# Nanobody variants against an Actinomycetes DUF1330 domain-containing protein

Target sequence: MTAYVIAEAKHLDTPEVRRYRELAQASIALYGGRYLVRGALPDALEGDWPDGNRMTVIEFPSLEQAKTWYASPEYEQARATRSDLSGRRMLFIEGLAQQPD

Starting nanobody, numbered sequentially along the chain: EVQLLESGGGEVQPGGSLRLSCAASGFTVSDYLTSWYRQAPGKQREWVSIILRDGLTLYAESVKGRFTISRDNAKNTLYLQMSSLRAEDTAVYYCARLADEDEPPYGYSQVYYWGQGTLVTVKP

Predicted structure:
């Protein structure tokens, strides 16, 4: 069952955050994840969205694989660079079964 | 025009070694995340290894300790040194340049450009 990682974080343009994003991208790729949305500003038509916060959506083949990625040494290397704002919100959710047609 | 041209594939005995090359043009290899993938017959294409802009390398668990990714910036070329090859390493190997933060990803992967592939066959 395809799973999604939905992350919300403030946009920062620092060497530490750029390093985090490179390492995170590499670890996601190694564990079979792919970006569906990467660091985009949502259009908040209803409710409040924290000003300037960006959304990332990553697809994984399964919830187990997404959690394996999160616990991986490769992602830990990324997480170690982002101590101040990393993972401000990161949700793991299972998607619906996809139909071929 | 971006091109990625793999070479160095062939037949090898179990336990053998091969070195794959990927000559890149249209971009500088050290400016992007670049990687090797492989696709065995009847299977999905899978990650093998990636090298970051600063030279840090990461490997799929199945190849750790046996494969080494590297690059030669003067030749603008990415390499995959494979050793201790096994039958399950038989696949078409692809060189890839991943999308930068400002580039939309293609399809279901983070890869922005693919090479044509080179076949590695490890004899049973």
């Amino acid at each position: 069952m395809t799973a999604y990682v939905i992350a919300e974080a403030k946009h920062l343009d620092t060497p530490e955050v750029r390093r985090y994003r490179e390492l995170a991208q590499a670890s996601i790729a190694l564990y079979g994840g792919r970006y569906l949305v990467r660091g985009a500003l949502p259009d908040a038509l209803e409710g409040d969205w924290p000003d300037g916060n960006r959304m990332t959506v990553i697809e994984f083949p399964s919830l187990e694989q997404a959690k394996t990625w999160y616990a991986s040494p490769e992602y830990e290397q990324a997480r170690a660079t982002r101590s101040d704002l990393s993972g401000r919100r990161m949700l793991f959710i299972e998607g619906l079964a996809q139909q071929p047609d | 025009e971006v091109q990625l041209l793999e070479s160095g594939g062939g037949e090898v005995q179990p336990g053998g070694s091969l070195r794959l090359s990927c000559a890149a043009s249209g971009f500088t290899v050290s400016d992007y995340l670049t990687s090797w993938y492989r696709q065995a017959p009847g299977k999905q294409r899978e990650w093998v290894s990636i090298i970051l802009r600063d030279g840090l390398t990461l490997y799929a668990e199945s190849v750790k300790g046996r494969f080494t990714i590297s690059r030669d910036n003067a030749k603008n070329t990415l390499y995959l040194q494979m050793s201790s090859l096994r039958a399950e390493d038989t696949a078409v190997y692809y060189c890839a340049r991943l999308a930068d933060e400002d580039e939309p990803p293609y399809g279901y992967s983070q890869v922005y450009y693919w090479g044509q592939g080179t076949l590695v066959t490890v004899k049973p």

All structures and outcomes described here were computed, not measured.

1. The D102N variant was predicted to bind about as well as the starting design. Neither aspartate nor asparagine at this CDR3 position kept a steady contact with the target, which probably explains why removing the charge mattered little. The starting design remained the running best.

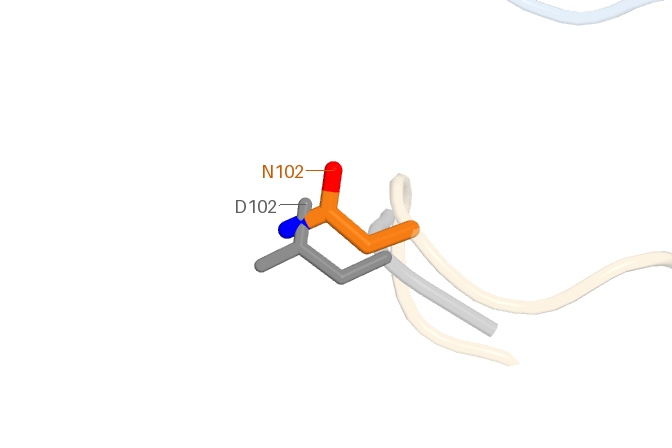
D102N, with the old side chain gray and the new one orange; target residues, blue in close-ups, are too distant to appear here. Throughout, dashed lines are the polar contacts of just the one model drawn; some don't hold up in repeat predictions, and the text doesn't count them.

2. Carrying I50V and L52F in CDR2 and S109T in CDR3, the binder had a weaker predicted interaction than the running best. Binder I50 had rested against target A26 and L30, and L52 against target E22 and L23, while S109 only grazed target R34. The variant could not be placed reliably, so no single edit could be blamed. All three were dropped.

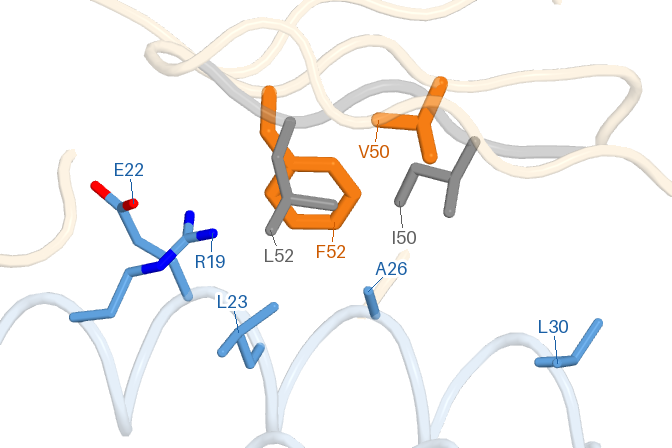
L52F and I50V, with target R19, E22, L23, A26 and L30.

3. The E101D variant's predicted affinity was maintained. The shorter CDR3 side chain kept the salt bridges to target R18 and R21 and still lay against R21, suggesting that these flexible arginines could accommodate either acid. The edit was not kept.

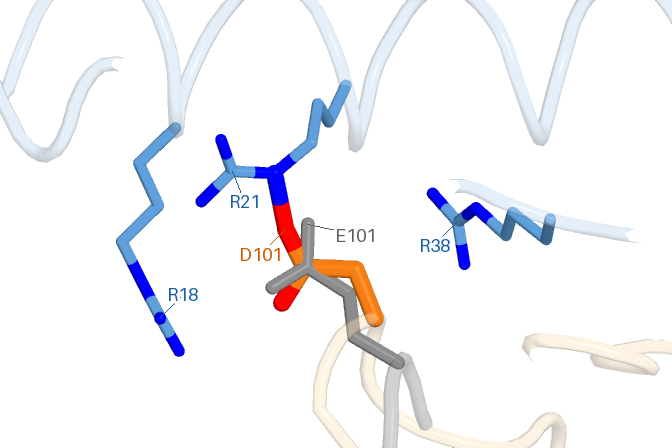
E101D, with target R18, R21 and R38.

4. Variant L52Y/D54Y/A99L showed a loss in predicted affinity. In the running best, binder L52 touched target E22 and L23, D54 formed a salt bridge with target R19, and the backbone of A99 in CDR3 hydrogen-bonded to target Q25. The tyrosines added bulk to CDR2 and removed a charge, but without a dependable pose the cause stayed uncertain. The edits were discarded.

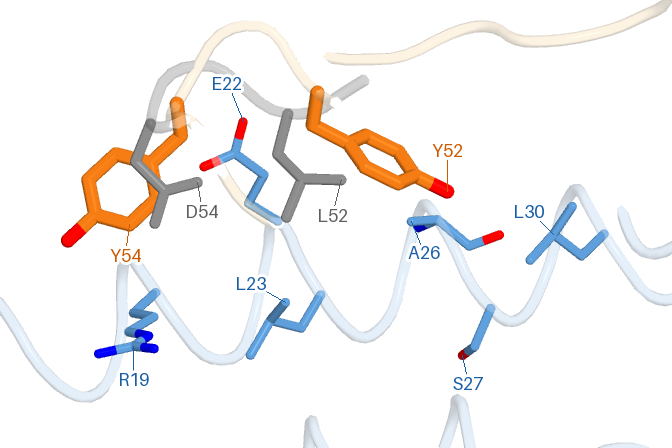
L52Y and D54Y, with target R19, E22, L23, A26, S27 and L30.

5. Y108N, in CDR3, left predicted binding about where it was. The tyrosine had leaned on target R34 and made a backbone hydrogen bond with it, whereas asparagine hardly reached that residue. Those contacts apparently contributed little, and the running best was unchanged.

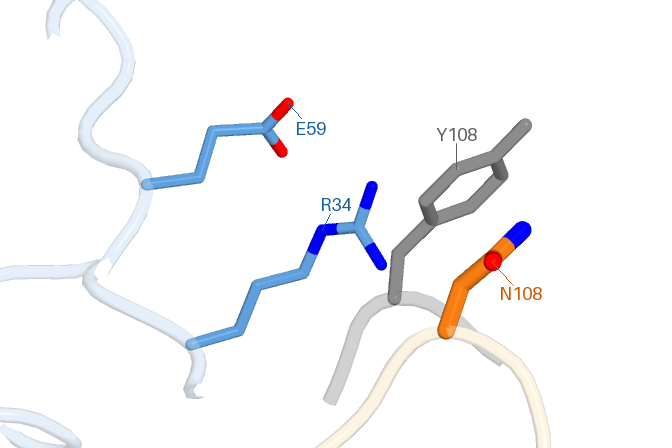
Y108N, with target R34 and E59.

6. Modelling placed L58F/A99R/E101P below the running best. Binder L58 in CDR2 had contacted target L30 and E74, A99 had bonded to target Q25, and E101 had paired with target R18 and R21. The variant had no trustworthy pose from which to separate the three effects, and it was dropped.

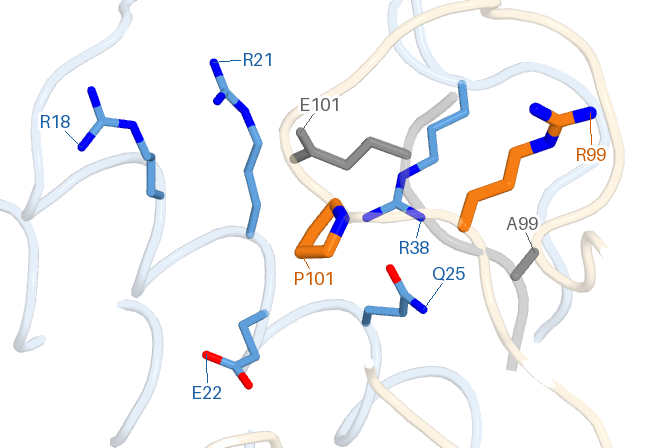
E101P and A99R, with target R18, R21, E22, Q25 and R38.

7. For the Q110N variant, the predicted verdict was an equivalent binder. The CDR3 glutamine had hydrogen-bonded to target Q25 and touched target A29 and Y35. Asparagine instead lay against target R34 and Y35 and bonded to the Y35 backbone, while binder R53 no longer sat near the like-charged target R18. One set of contacts seemed to compensate for the other, and Q110 stayed.

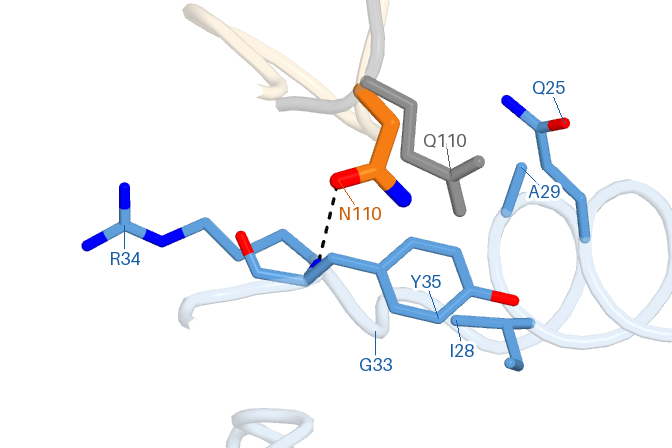
Q110N, with target Q25, I28, A29, G33, R34 and Y35.

8. With L52P, L98G and Y108L, the modelled interaction was weaker than that of the running best. The edits affected binder L52's contacts with target E22 and L23, L98's slight touch on target Q25 and A29, and Y108's contact with target R34. Proline restricts a backbone and glycine loosens it, so CDR2 or CDR3 may have changed shape, but no reliable pose was available to show this. None was kept.

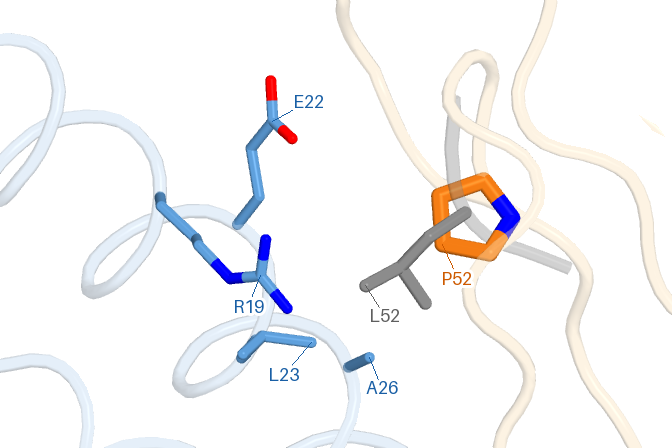
L52P, with target R19, E22, L23 and A26.

9. The L52K variant's predicted affinity decreased, and its position on the target became uncertain. Leucine had offered a compact, nonpolar surface to target E22 and L23. A longer, charged side chain seemed a poor substitute despite the nearby glutamate, and leucine was retained.

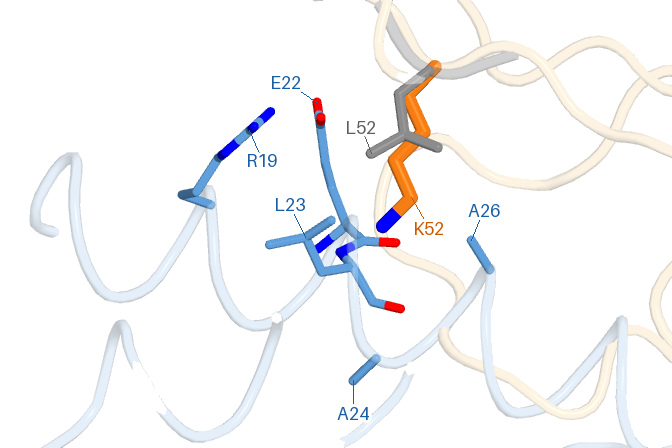
L52K laid onto the earlier design's pose, with target R19, E22, L23, A24 and A26.

10. Variant L52W gave a loss in computed affinity and was set aside. Tryptophan is hydrophobic, yet the leucine's fit against target E22 and L23 gave way to an unresolved binding mode. Together with L52K, this suggested that size and shape mattered here as well as nonpolar character.

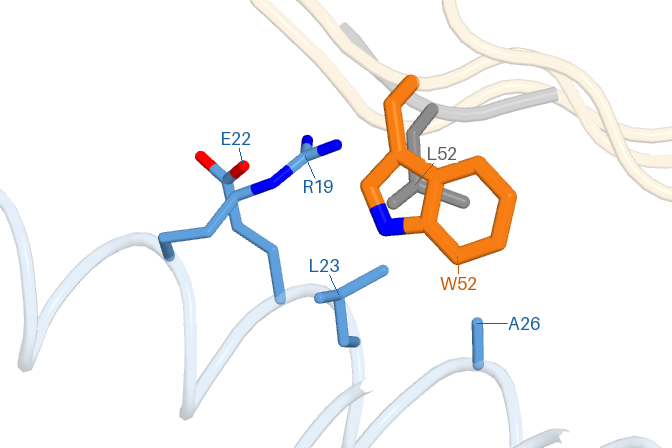
L52W, with target R19, E22, L23 and A26.

11. R53L/D54G/Y59F, all in CDR2, impaired predicted binding. Binder R53 and D54 had formed salt bridges with target E22 and R19 respectively, while Y59 only brushed target L30 and E74. Losing both bridges plausibly outweighed any relief of repulsion between binder R53 and target R18, although the variant could not be positioned with confidence. The running best stood.

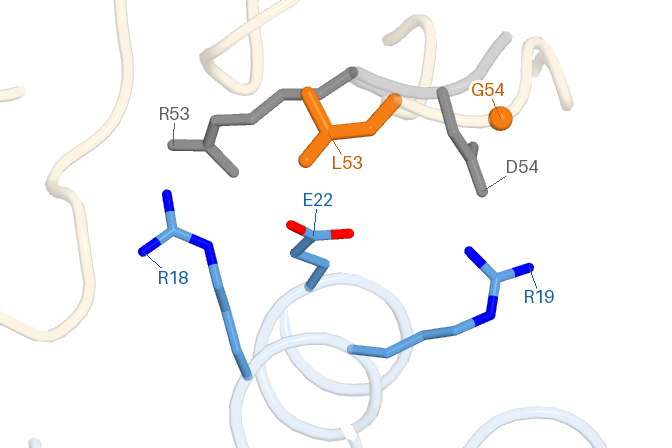
R53L and D54G, with target R18, R19 and E22.

12. Prediction ranked I50V/L52Y/D54Y below the running best, and it was not carried forward. The original CDR2 residues had covered target E22, L23, A26 and L30 and paired with target R19. As in variant 4, which shared both tyrosines, no convincing pose emerged and the individual effects could not be separated.

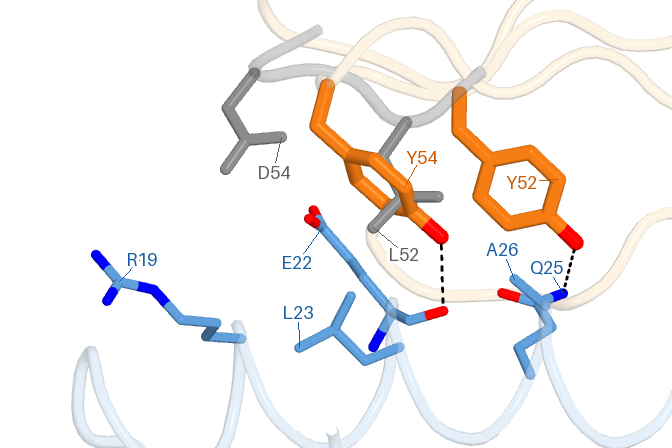
L52Y and D54Y, with target R19, E22, L23, Q25 and A26.

13. For the E101P variant, the predicted verdict was an improved binder. Proline gave up the salt bridges to target R18 and R21, but sat against target R21 and E22 and made a backbone hydrogen bond to R21. Neighbouring binder D102 took over the R21 salt bridge and touched target R18. Binder R53 lost its unfavourable approach to target R18 and its packing against E22, and binder Y108 no longer leaned on target R34. Proline may have held CDR3 in a better-fitting shape. The variant became the running best, and implied that the loss in variant 6 involved the accompanying edits.

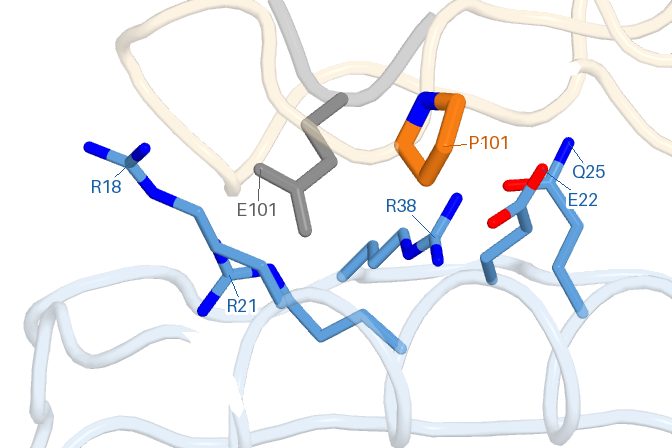
E101P, with target R18, R21, E22, Q25 and R38.

14. Carrying L58W, the binder formed a stronger predicted interaction than the running best. Leucine had been resting on target L30 alone, whereas tryptophan spread across target L23, A26, S27, E74 and Q77. Binder L52 also gained contact with target A26. The broad ring seemed to cover helical surface that leucine could not span, and the edit joined E101P in the running best.

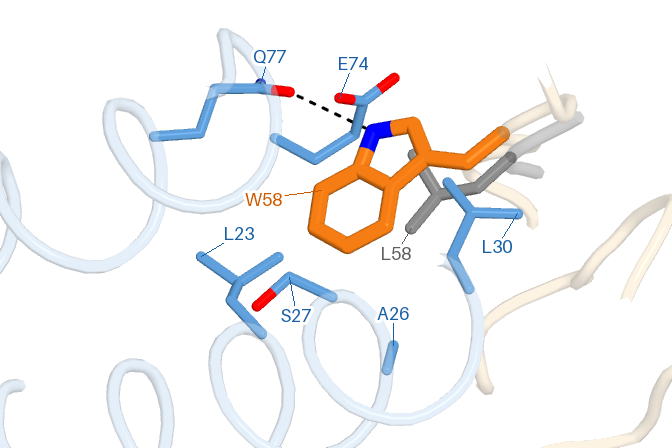
L58W, with target L23, A26, S27, L30, E74 and Q77.

15. The L56Y variant's predicted affinity decreased sharply. This CDR2 leucine had only skimmed target R19, L23 and Q77. Tyrosine settled against Q77, but contacts vanished elsewhere: binder L52 with target A26, the salt bridge from framework K64 to target E74, and the backbone bond from binder P101 to target R21. Accommodating the ring may have disturbed the wider interface. L56 was retained.

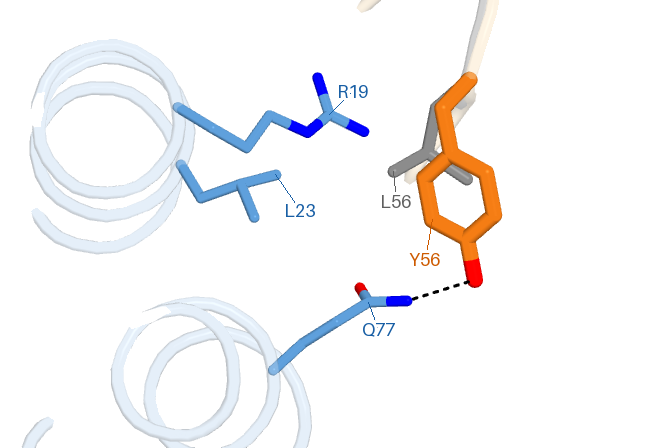
L56Y, with target R19, L23 and Q77.

16. Variant I50P/R53Y/P101N showed a loss in predicted affinity. Binder P50 touched target L30 but not A26, Y53 traded the salt bridge and backbone bond with target E22 for a hydrogen bond to target Q25, and N101 had no lasting contact. The pose shifted, adding contacts such as framework W47 with target E74, but separating binder L33 and L52 from target E22 and bringing binder D54 near that like charge. Any of the edits could have contributed, and all were dropped.

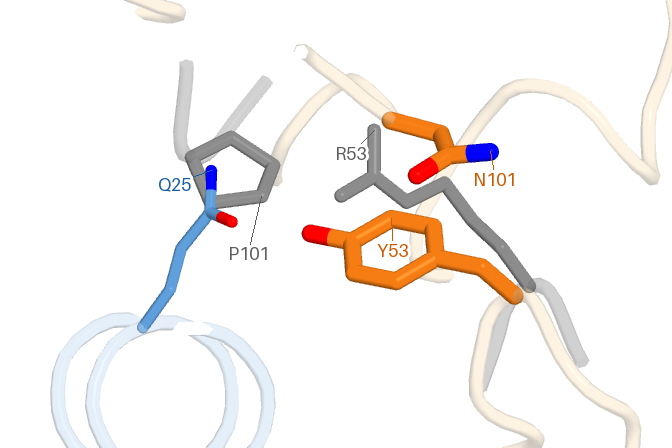
P101N and R53Y, with target Q25 and the old binder laid onto the new pose.

17. A99T/D102N/Q110F, all in CDR3, improved predicted binding. Binder T99 kept the backbone bond to target Q25 and added another hydrogen bond to it. N102 replaced the salt bridge to target R21 with a hydrogen bond, lay against target R18 and bonded to its backbone. Where Q110 had touched only target Y35, F110 covered target Q25, I28, A29, G33, R34 and Y35, a patch between helix and strand that plausibly suits a flat, nonpolar ring. Binder W58, L98 and P101 gained contacts, while L52 and R53 lost some. The edits were kept together, and none could be credited alone.

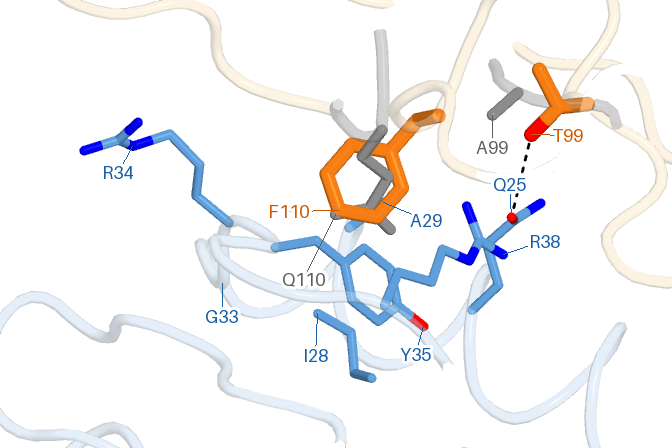
Q110F and A99T, with target Q25, I28, A29, G33, R34, Y35 and R38.

The best design overall carried L58W, A99T, E101P, D102N and Q110F. It had a confidently modelled interface and was predicted to bind far better than the start.

Final sequence: EVQLLESGGGEVQPGGSLRLSCAASGFTVSDYLTSWYRQAPGKQREWVSIILRDGLTWYAESVKGRFTISRDNAKNTLYLQMSSLRAEDTAVYYCARLTDPNEPPYGYSFVYYWGQGTLVTVKP

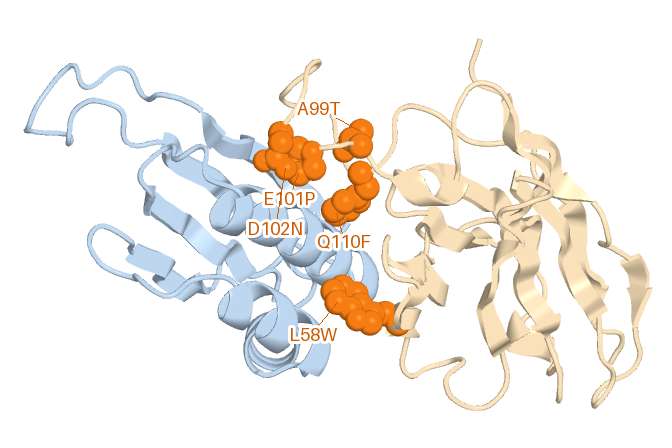
The final complex, with the target pale blue, the binder pale orange and the side chains that differ from the start as orange spheres.

The predictions favored a binder with tryptophan at 58, spanning target L23, A26, S27, L30, E74 and Q77, and proline at 101 against target R21 and E22. Each helped as a single edit. As a group, they also favored an aromatic ring at binder 110 against target I28, A29 and Y35, with small hydrogen-bonding side chains at 99 and 102 facing target Q25, R18 and R21.

In binder CDR2, the favored designs kept a medium-sized aliphatic residue at 52. They also kept I50 and the charges of R53 and D54, opposite target E22 and R19, although these were tested only in combined edits. The predictions argued against lysine or tryptophan at binder 52, against every tested combination that replaced that leucine, and especially against tyrosine at 56.